A tryptophan, set on a helix among glutamates, a histidine and several aliphatic side chains, is the most distinctive residue of the site considered here. The site belongs to an endodeoxyribonuclease, and the binder is a nanobody (VHH). All structures and binding effects below are model predictions, and experiments might show otherwise.

Target sequence: MSGLTIDMPLPPSVNNLFTNLKGGGRAKSAVYKAWIEEARWHVMIAWRNAGKPEWPAETPMRLDMRLGIEGRRRDCSNCVKAIEDLLVKNLPVPDDCWNDAGSWQRDETIPGLARVTIAALEQGGSG

Starting nanobody sequence: QVQLQESGGGLVQAGGSLRLSCAASGNIFSTSAMGWYRQAPGKEREFVAAITSRGAAAYADSVKGRFTISRDNAKNTVYLQMNSLKPEDTAVYYCASHGPLYWGQGTQVTVSS

Computed backbone of the complex, before any changes:
Amino acid sequence: MSGLTIDMPLPPSVNNLFTNLKGGGRAKSAVYKAWIEEARWHVMIAWRNAGKPEWPAETPMRLDMRLGIEGRRRDCSNCVKAIEDLLVKNLPVPDDCWNDAGSWQRDETIPGLARVTIAALEQGGSG
Amino acid sequence: QVQLQESGGGLVQAGGSLRLSCAASGNIFSTSAMGWYRQAPGKEREFVAAITSRGAAAYADSVKGRFTISRDNAKNTVYLQMNSLKPEDTAVYYCASHGPLYWGQGTQVTVSS
Repeated sequence: MSGLTIDMPLPPSVNNLFTNLKGGGRAKSAVYKAWIEEARWHVMIAWRNAGKPEWPAETPMRLDMRLGIEGRRRDCSNCVKAIEDLLVKNLPVPDDCWNDAGSWQRDETIPGLARVTIAALEQGGSG
Repeated sequence: QVQLQESGGGLVQAGGSLRLSCAASGNIFSTSAMGWYRQAPGKEREFVAAITSRGAAAYADSVKGRFTISRDNAKNTVYLQMNSLKPEDTAVYYCASHGPLYWGQGTQVTVSS
């Protein structure tokens, strides 16, 4: 019950995540809000199917991603940020220990998807 | 601008079966997760089943093994096959889409003992 794999739609491109507000603030774009709502559902379905795992407070976590970005589009790091924010807001993961380790890589075998794996890091022990 | 239209509700005896349908208008169905929820009188709306655009499905514990969600993307339709119905399943059943969120009008399911 320590690992969870989620397939979700890729986030929108970085240029489509936010709209500037008068006075210097930012708001999420309509396209980003739509992605958040759909992706939340994918997260919740995967979480339920894995038995609703929970991790103790202060558990160090690992987050690995395969991103189905085709061609030479270059916004992988912003996809990672959007996915991280989504997971923190929708899963019972420790806030201050979130993703102490992780990786991401492009994977053209899953176009249009992000495949995300969440697991507890093993803490050093006496064995 | 998506509209969801449920059908297939009705009265059925305990142990019986019903199949609900939810037809979606608009182009976003094939990329959206779809779900079924239900609300009995005096109770909050509760999750029943959901299915991703790629067909992965999840169920509430109370219906697992008896209900099956499926989708036909060519017809923009999601289904809920309900078997071994119990009086506790009596409710208005709602179809929902996500990203953006839309709700159907609901269809009544009544299971008599």

Residues are numbered sequentially along each chain, not by an antibody scheme. Each design makes one mutation in the running best and is compared with it. Initially this is the starting nanobody, which cannot be placed on the target with confidence.

## Design 1: T52E

This mutation puts a negatively charged glutamate in place of a CDR2 threonine, whose contacts are unknown because the starting pose is uncertain. Predicted binding is reduced, and the mutation is dropped. The variant also lacks a reliable pose, so no contact explains the loss.

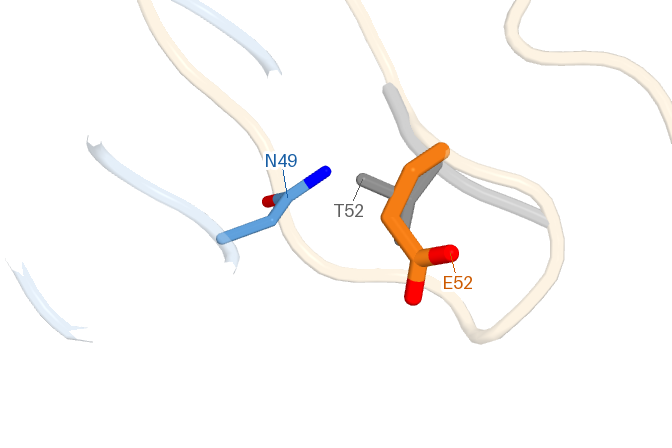
T52E near target N49, with the old binder laid onto the new pose; in the close-ups the old side chain is gray, the new one orange and target residues blue. The close-ups each come from a single predicted structure, whose polar contacts are dashed; only those that persist from model to model count as bonds in the text.

## Design 2: R54Y

An aromatic tyrosine replaces a CDR2 arginine that likewise has no assignable partners. Predicted binding is essentially unchanged, and the starting nanobody remains the running best. With the pose still unresolved, little can be inferred about either side chain.

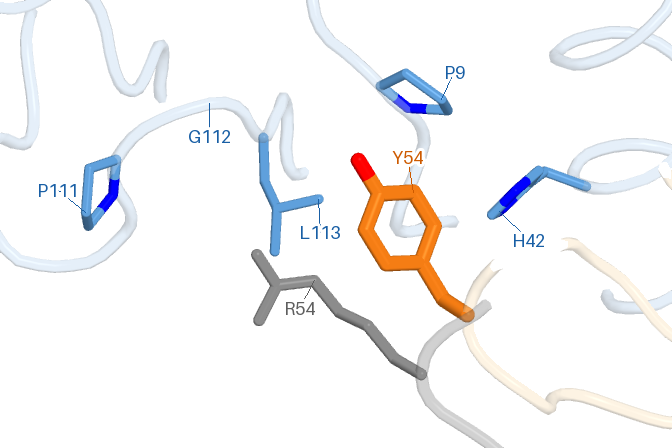
R54Y with target P9, H42, P111, G112 and L113.

## Design 3: S32G

In CDR1, a serine with no established contacts gives way to glycine. Predicted binding is improved, and this design becomes the running best. The nanobody now has a credible pose, in which G32 grazes target E38. So slight a contact hardly explains the gain; glycine may instead let the loop adopt a shape that serine disfavors.

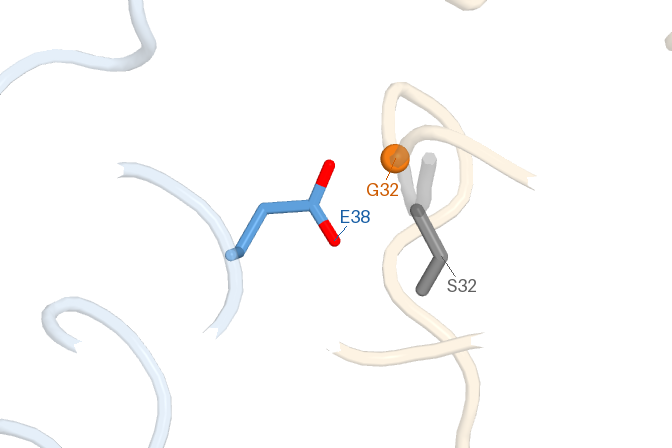
S32G beside target E38.

## Design 4: G99K

G99 in CDR3 lightly touches target E37, R40 and W41, and is here changed to a long, positively charged lysine. The result is a large reduction in predicted binding, so glycine stays. The variant cannot be reliably positioned. Although lysine could in principle pair with a nearby glutamate, the loop probably runs too close to the helix to admit it.

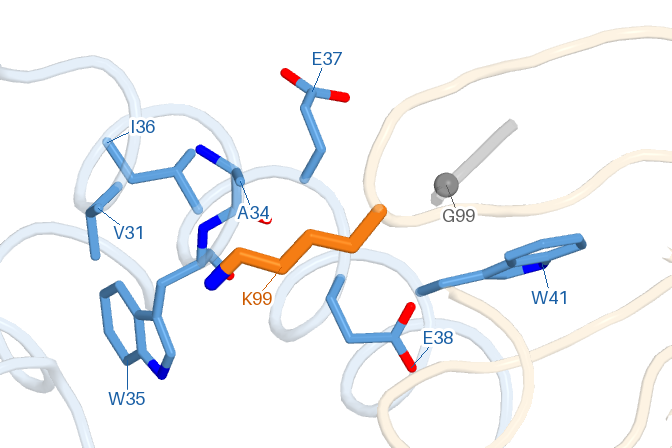
G99K laid onto the earlier design's pose, with target V31, A34, W35, I36, E37, E38 and W41.

## Design 5: G35L

Leucine replaces G35, which sits at the end of CDR1 and just reaches target W41. Predicted binding is greatly reduced, and the mutation is discarded. No dependable pose remains. A plausible reading is that glycine leaves a hollow for the tryptophan ring and that leucine, though suitably hydrophobic, fills it.

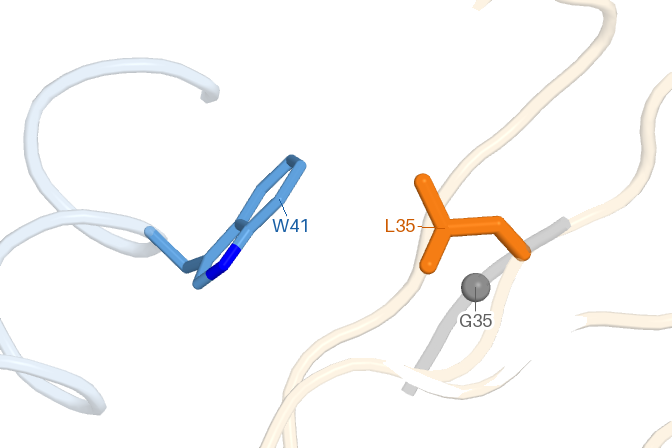
G35L beside target W41.

## Design 6: A57P

The backbone of A57 in CDR2 forms a hydrogen bond with target N49. With proline in this position, predicted binding is sharply reduced, and alanine is retained. The placement of the nanobody becomes uncertain. Proline has no amide hydrogen and restricts the main chain, and either property could disrupt the bond to N49.

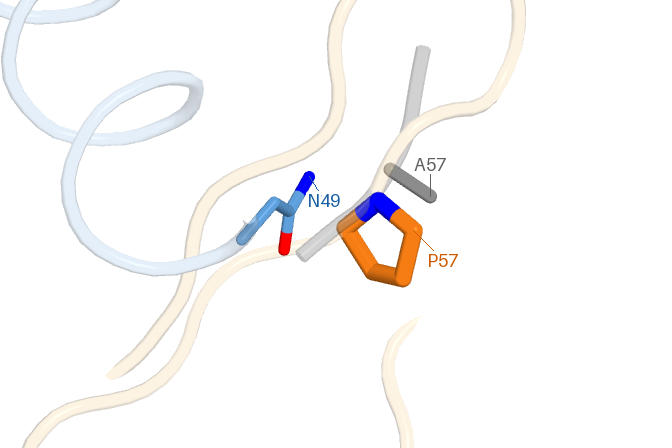
A57P beside target N49.

## Design 7: R54N

In the running best, R54 of CDR2 rests against target L113, a strand residue. Substituting the shorter, neutral asparagine leaves predicted binding about the same, and the mutation is not adopted. N54 makes only a glancing contact with target D7. Together with R54Y, this suggests that neither the arginine's charge nor its contact with L113 contributes much.

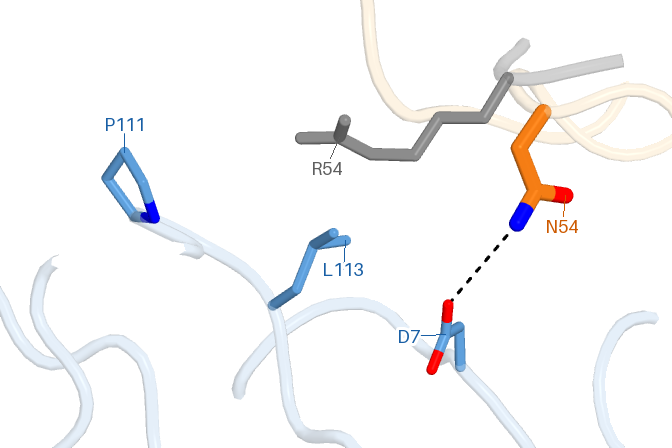
R54N with target D7, P111 and L113.

## Design 8: T52V

T52 in CDR2 lies against target H42. Valine keeps the branched shape of threonine but exchanges its hydroxyl for a methyl group. Predicted binding is reduced, so threonine stays. The variant has no trustworthy pose, but because the two residues are so alike in size, the loss probably reflects a role for the hydroxyl, either beside the histidine or within the loop.

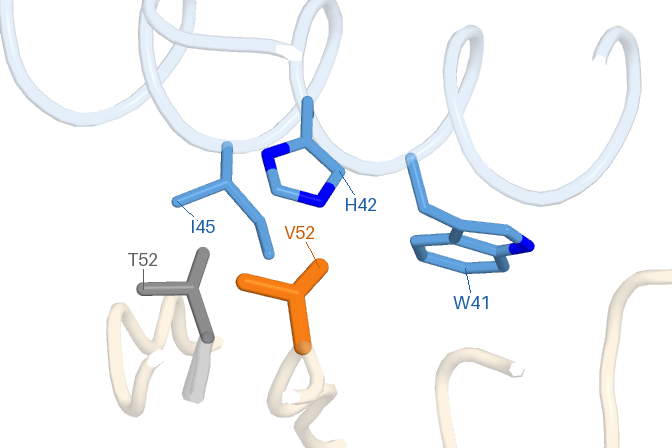
T52V with target W41, H42 and I45.

## Design 9: T52I

The same threonine, in contact with target H42, now becomes the larger, nonpolar isoleucine. This too reduces predicted binding and is set aside. The pose is again unresolved. Since glutamate, valine and isoleucine all fall short, the position seems to favor a side chain that is both small and polar.

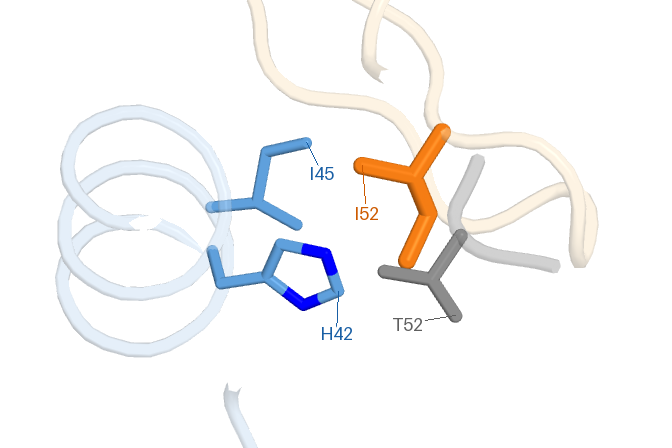
T52I with target H42 and I45.

## Design 10: G99P

Rigid proline replaces the CDR3 glycine that skims target E37, R40 and W41. Predicted binding is strongly reduced, and the running best stands. No contacts can be assigned with confidence. Two residues as different as lysine and proline are both costly, which suggests that the loop needs the small size of glycine, its backbone freedom, or both.

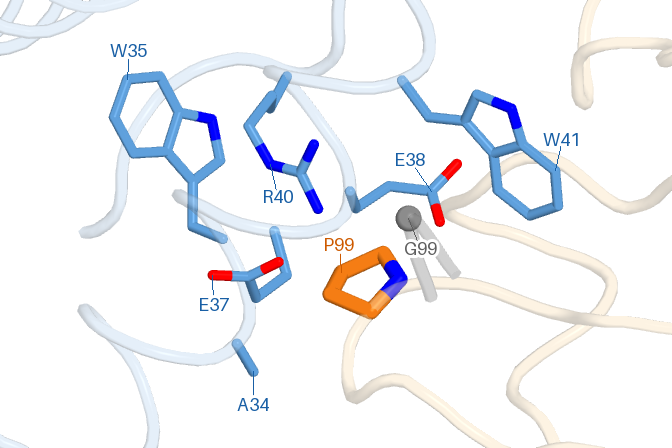
G99P laid onto the earlier design's pose, with target A34, W35, E37, E38, R40 and W41.

## Design 11: A33N

A33 in CDR1 sits against target W41 while its backbone forms a hydrogen bond with target E38. Changing it to asparagine reduces predicted binding by a wide margin, and the mutation is rejected. The nanobody loses its well-defined placement. A larger, polar group may be hard to bury beside the tryptophan, and could also pull the backbone away from E38.

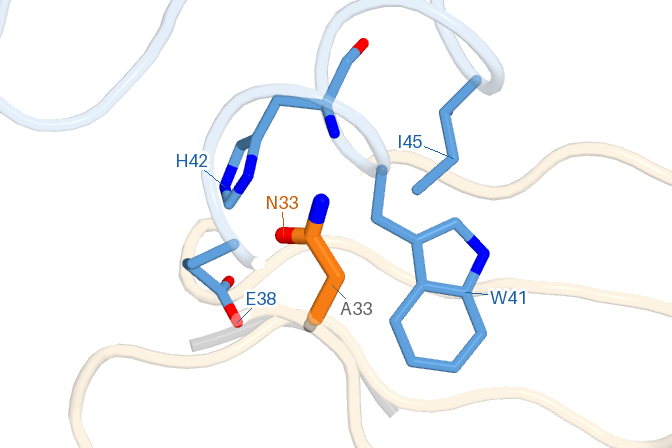
A33N laid onto the earlier design's pose, with target E38, W41, H42 and I45.

## Design 12: A33F

Phenylalanine brings an aromatic ring to the same position, where alanine contacts target W41 and E38. Predicted binding is reduced, though less severely than with asparagine, and A33 is kept. This pose is also uncertain. Size alone cannot explain the order, since phenylalanine is the larger substitute; its nonpolar ring may partly offset the cost of crowding.

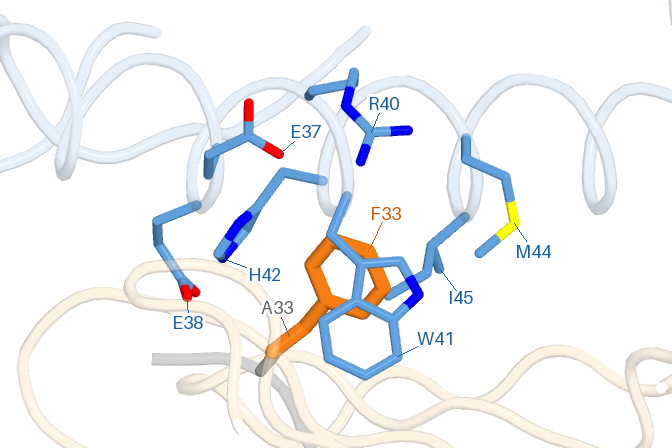
A33F laid onto the earlier design's pose, with target E37, E38, R40, W41, H42, M44 and I45.

## Design 13: H98G

H98 in CDR3 makes only marginal contact with target E37, E38 and W41, and mutation to glycine removes its side chain. Predicted binding is greatly improved, and H98G joins S32G in the running best.

G98 brushes the same target residues, but contacts shift elsewhere. Framework D61 gains a salt bridge with target K52, while P100 in CDR3 no longer leans on target W41. A smaller, more flexible residue may let CDR3 relax and the whole nanobody settle differently, although the contribution of each shift cannot be separated.

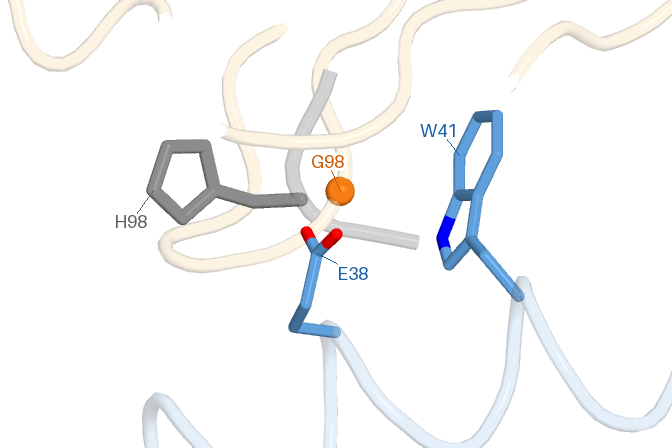
H98G with target E38 and W41.

## Design 14: A58M

A58 in CDR2 nestles against target I45 and R48, and methionine offers a longer hydrophobic side chain in its place. A large reduction in predicted binding follows, so alanine remains. The variant cannot be confidently placed. The methyl group of alanine probably fills the available space already, and a longer chain may push the surfaces apart.

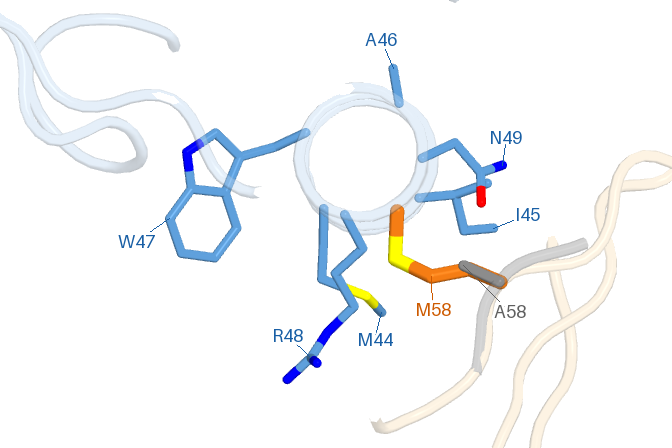
A58M laid onto the earlier design's pose, with target M44, I45, A46, W47, R48 and N49.

## Design 15: G32Y

Tyrosine replaces the glycine introduced earlier in CDR1, which has only faint contact with target E38. Predicted binding is improved, and Y32 is carried forward alongside G98. The tyrosine lies against E38, and this fuller contact is the likely source of the gain. Position 32 therefore does not require glycine: glycine may have helped through loop shape, whereas tyrosine may help through added surface.

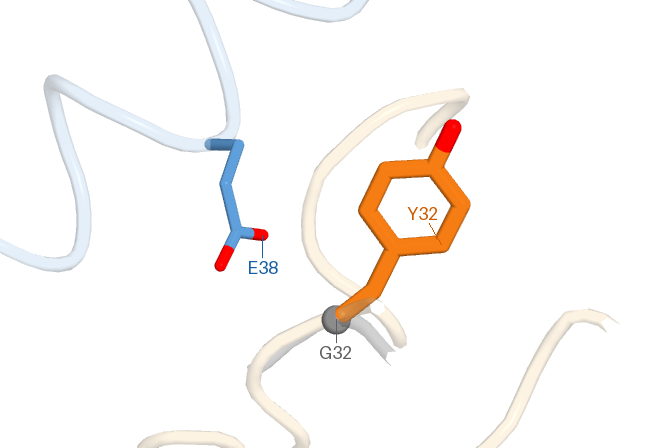
G32Y beside target E38.

## Design 16: A57S

Serine adds a hydroxyl to A57, the CDR2 residue whose backbone bonds to target N49. There is no appreciable change in predicted binding, and the running best keeps alanine. S57 makes the same hydrogen bond. Set against the proline result, this suggests that an intact backbone interaction matters more than the choice between these small side chains.

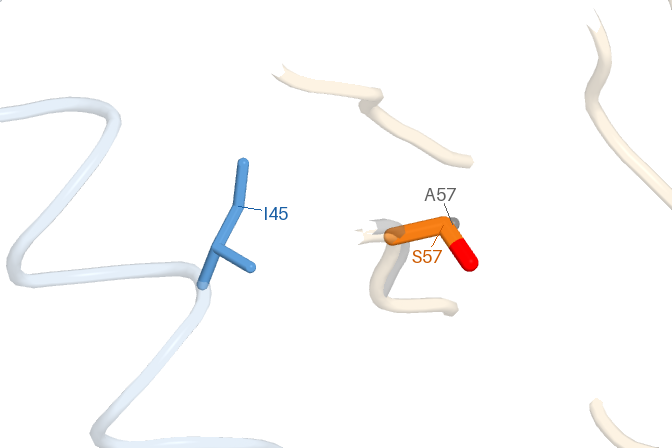
A57S with target I45.

## Design 17: T31G

T31 in CDR1, which only just reaches target E38, is changed to glycine. Predicted binding stays roughly level, and the mutation is not kept. G31 retains the same faint contact, so the threonine side chain appears to add little.

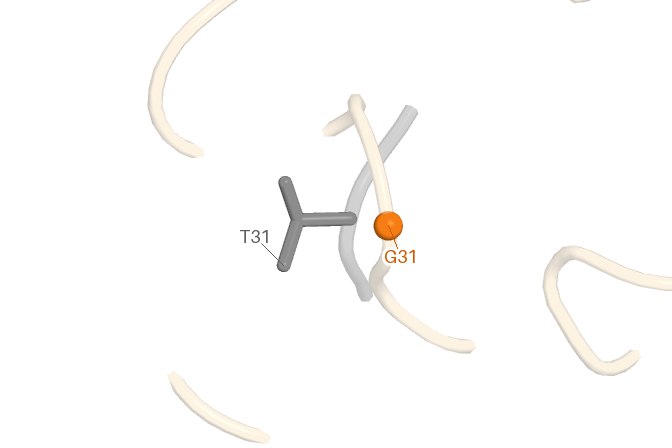
T31G, with no target residue close enough to be drawn.

## The final design

The best design overall comes from design 15. It differs from the start by S32Y/H98G, with position 32 reached by way of glycine. Its predicted binding is greatly improved over the starting nanobody, and its interface is modelled with confidence.

Final sequence: QVQLQESGGGLVQAGGSLRLSCAASGNIFSTYAMGWYRQAPGKEREFVAAITSRGAAAYADSVKGRFTISRDNAKNTVYLQMNSLKPEDTAVYYCASGGPLYWGQGTQVTVSS

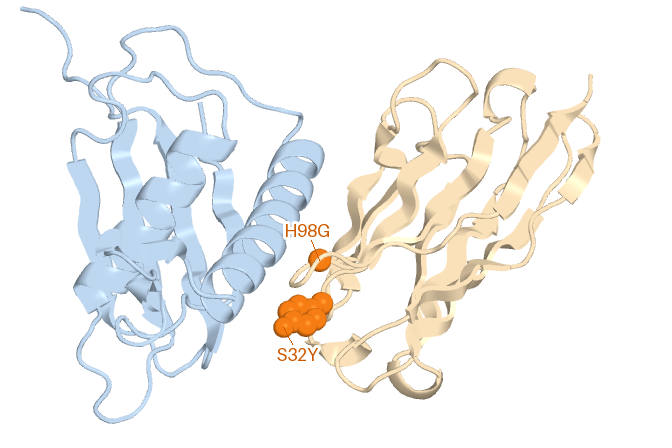
The whole final complex, with the target pale blue, the binder pale orange and the side chains that differ from the start as orange spheres.

## What the target wants from a binder

The predictions favor a binder that makes room for target W41. In the final model, binder A33, A50, A96 and framework Y37 surround this tryptophan. The neighboring surface is covered by A50 and A58 against target I45, by framework F47 against target M44, and by both A58 and F47 against target R48. Wherever this region is tested, small residues are preferred: alanine at 33 and 58, and glycine at 35.

Polar contacts come largely from the binder's backbone, with A33 and G99 bonding to target E38 and A57 to target N49. The predictions favor glycine at 98 and 99, and alanine or serine at 57. They also favor threonine at 52 against target H42 and tyrosine at 32 against target E38. Binder D61 pairs with target K52, and L101 rests on target E37, but like Y37, F47, A50 and A96 these are never mutated, so their roles rest on the modelled structure alone. Positions 31 and 54 tolerate the substitutions tried.

For predicted binding, the changes to avoid are added bulk at 33, 35 and 58, proline at 57, lysine or proline at 99, and acidic or purely hydrophobic replacements at 52. Of the positions tested, only 32 rewards a larger side chain.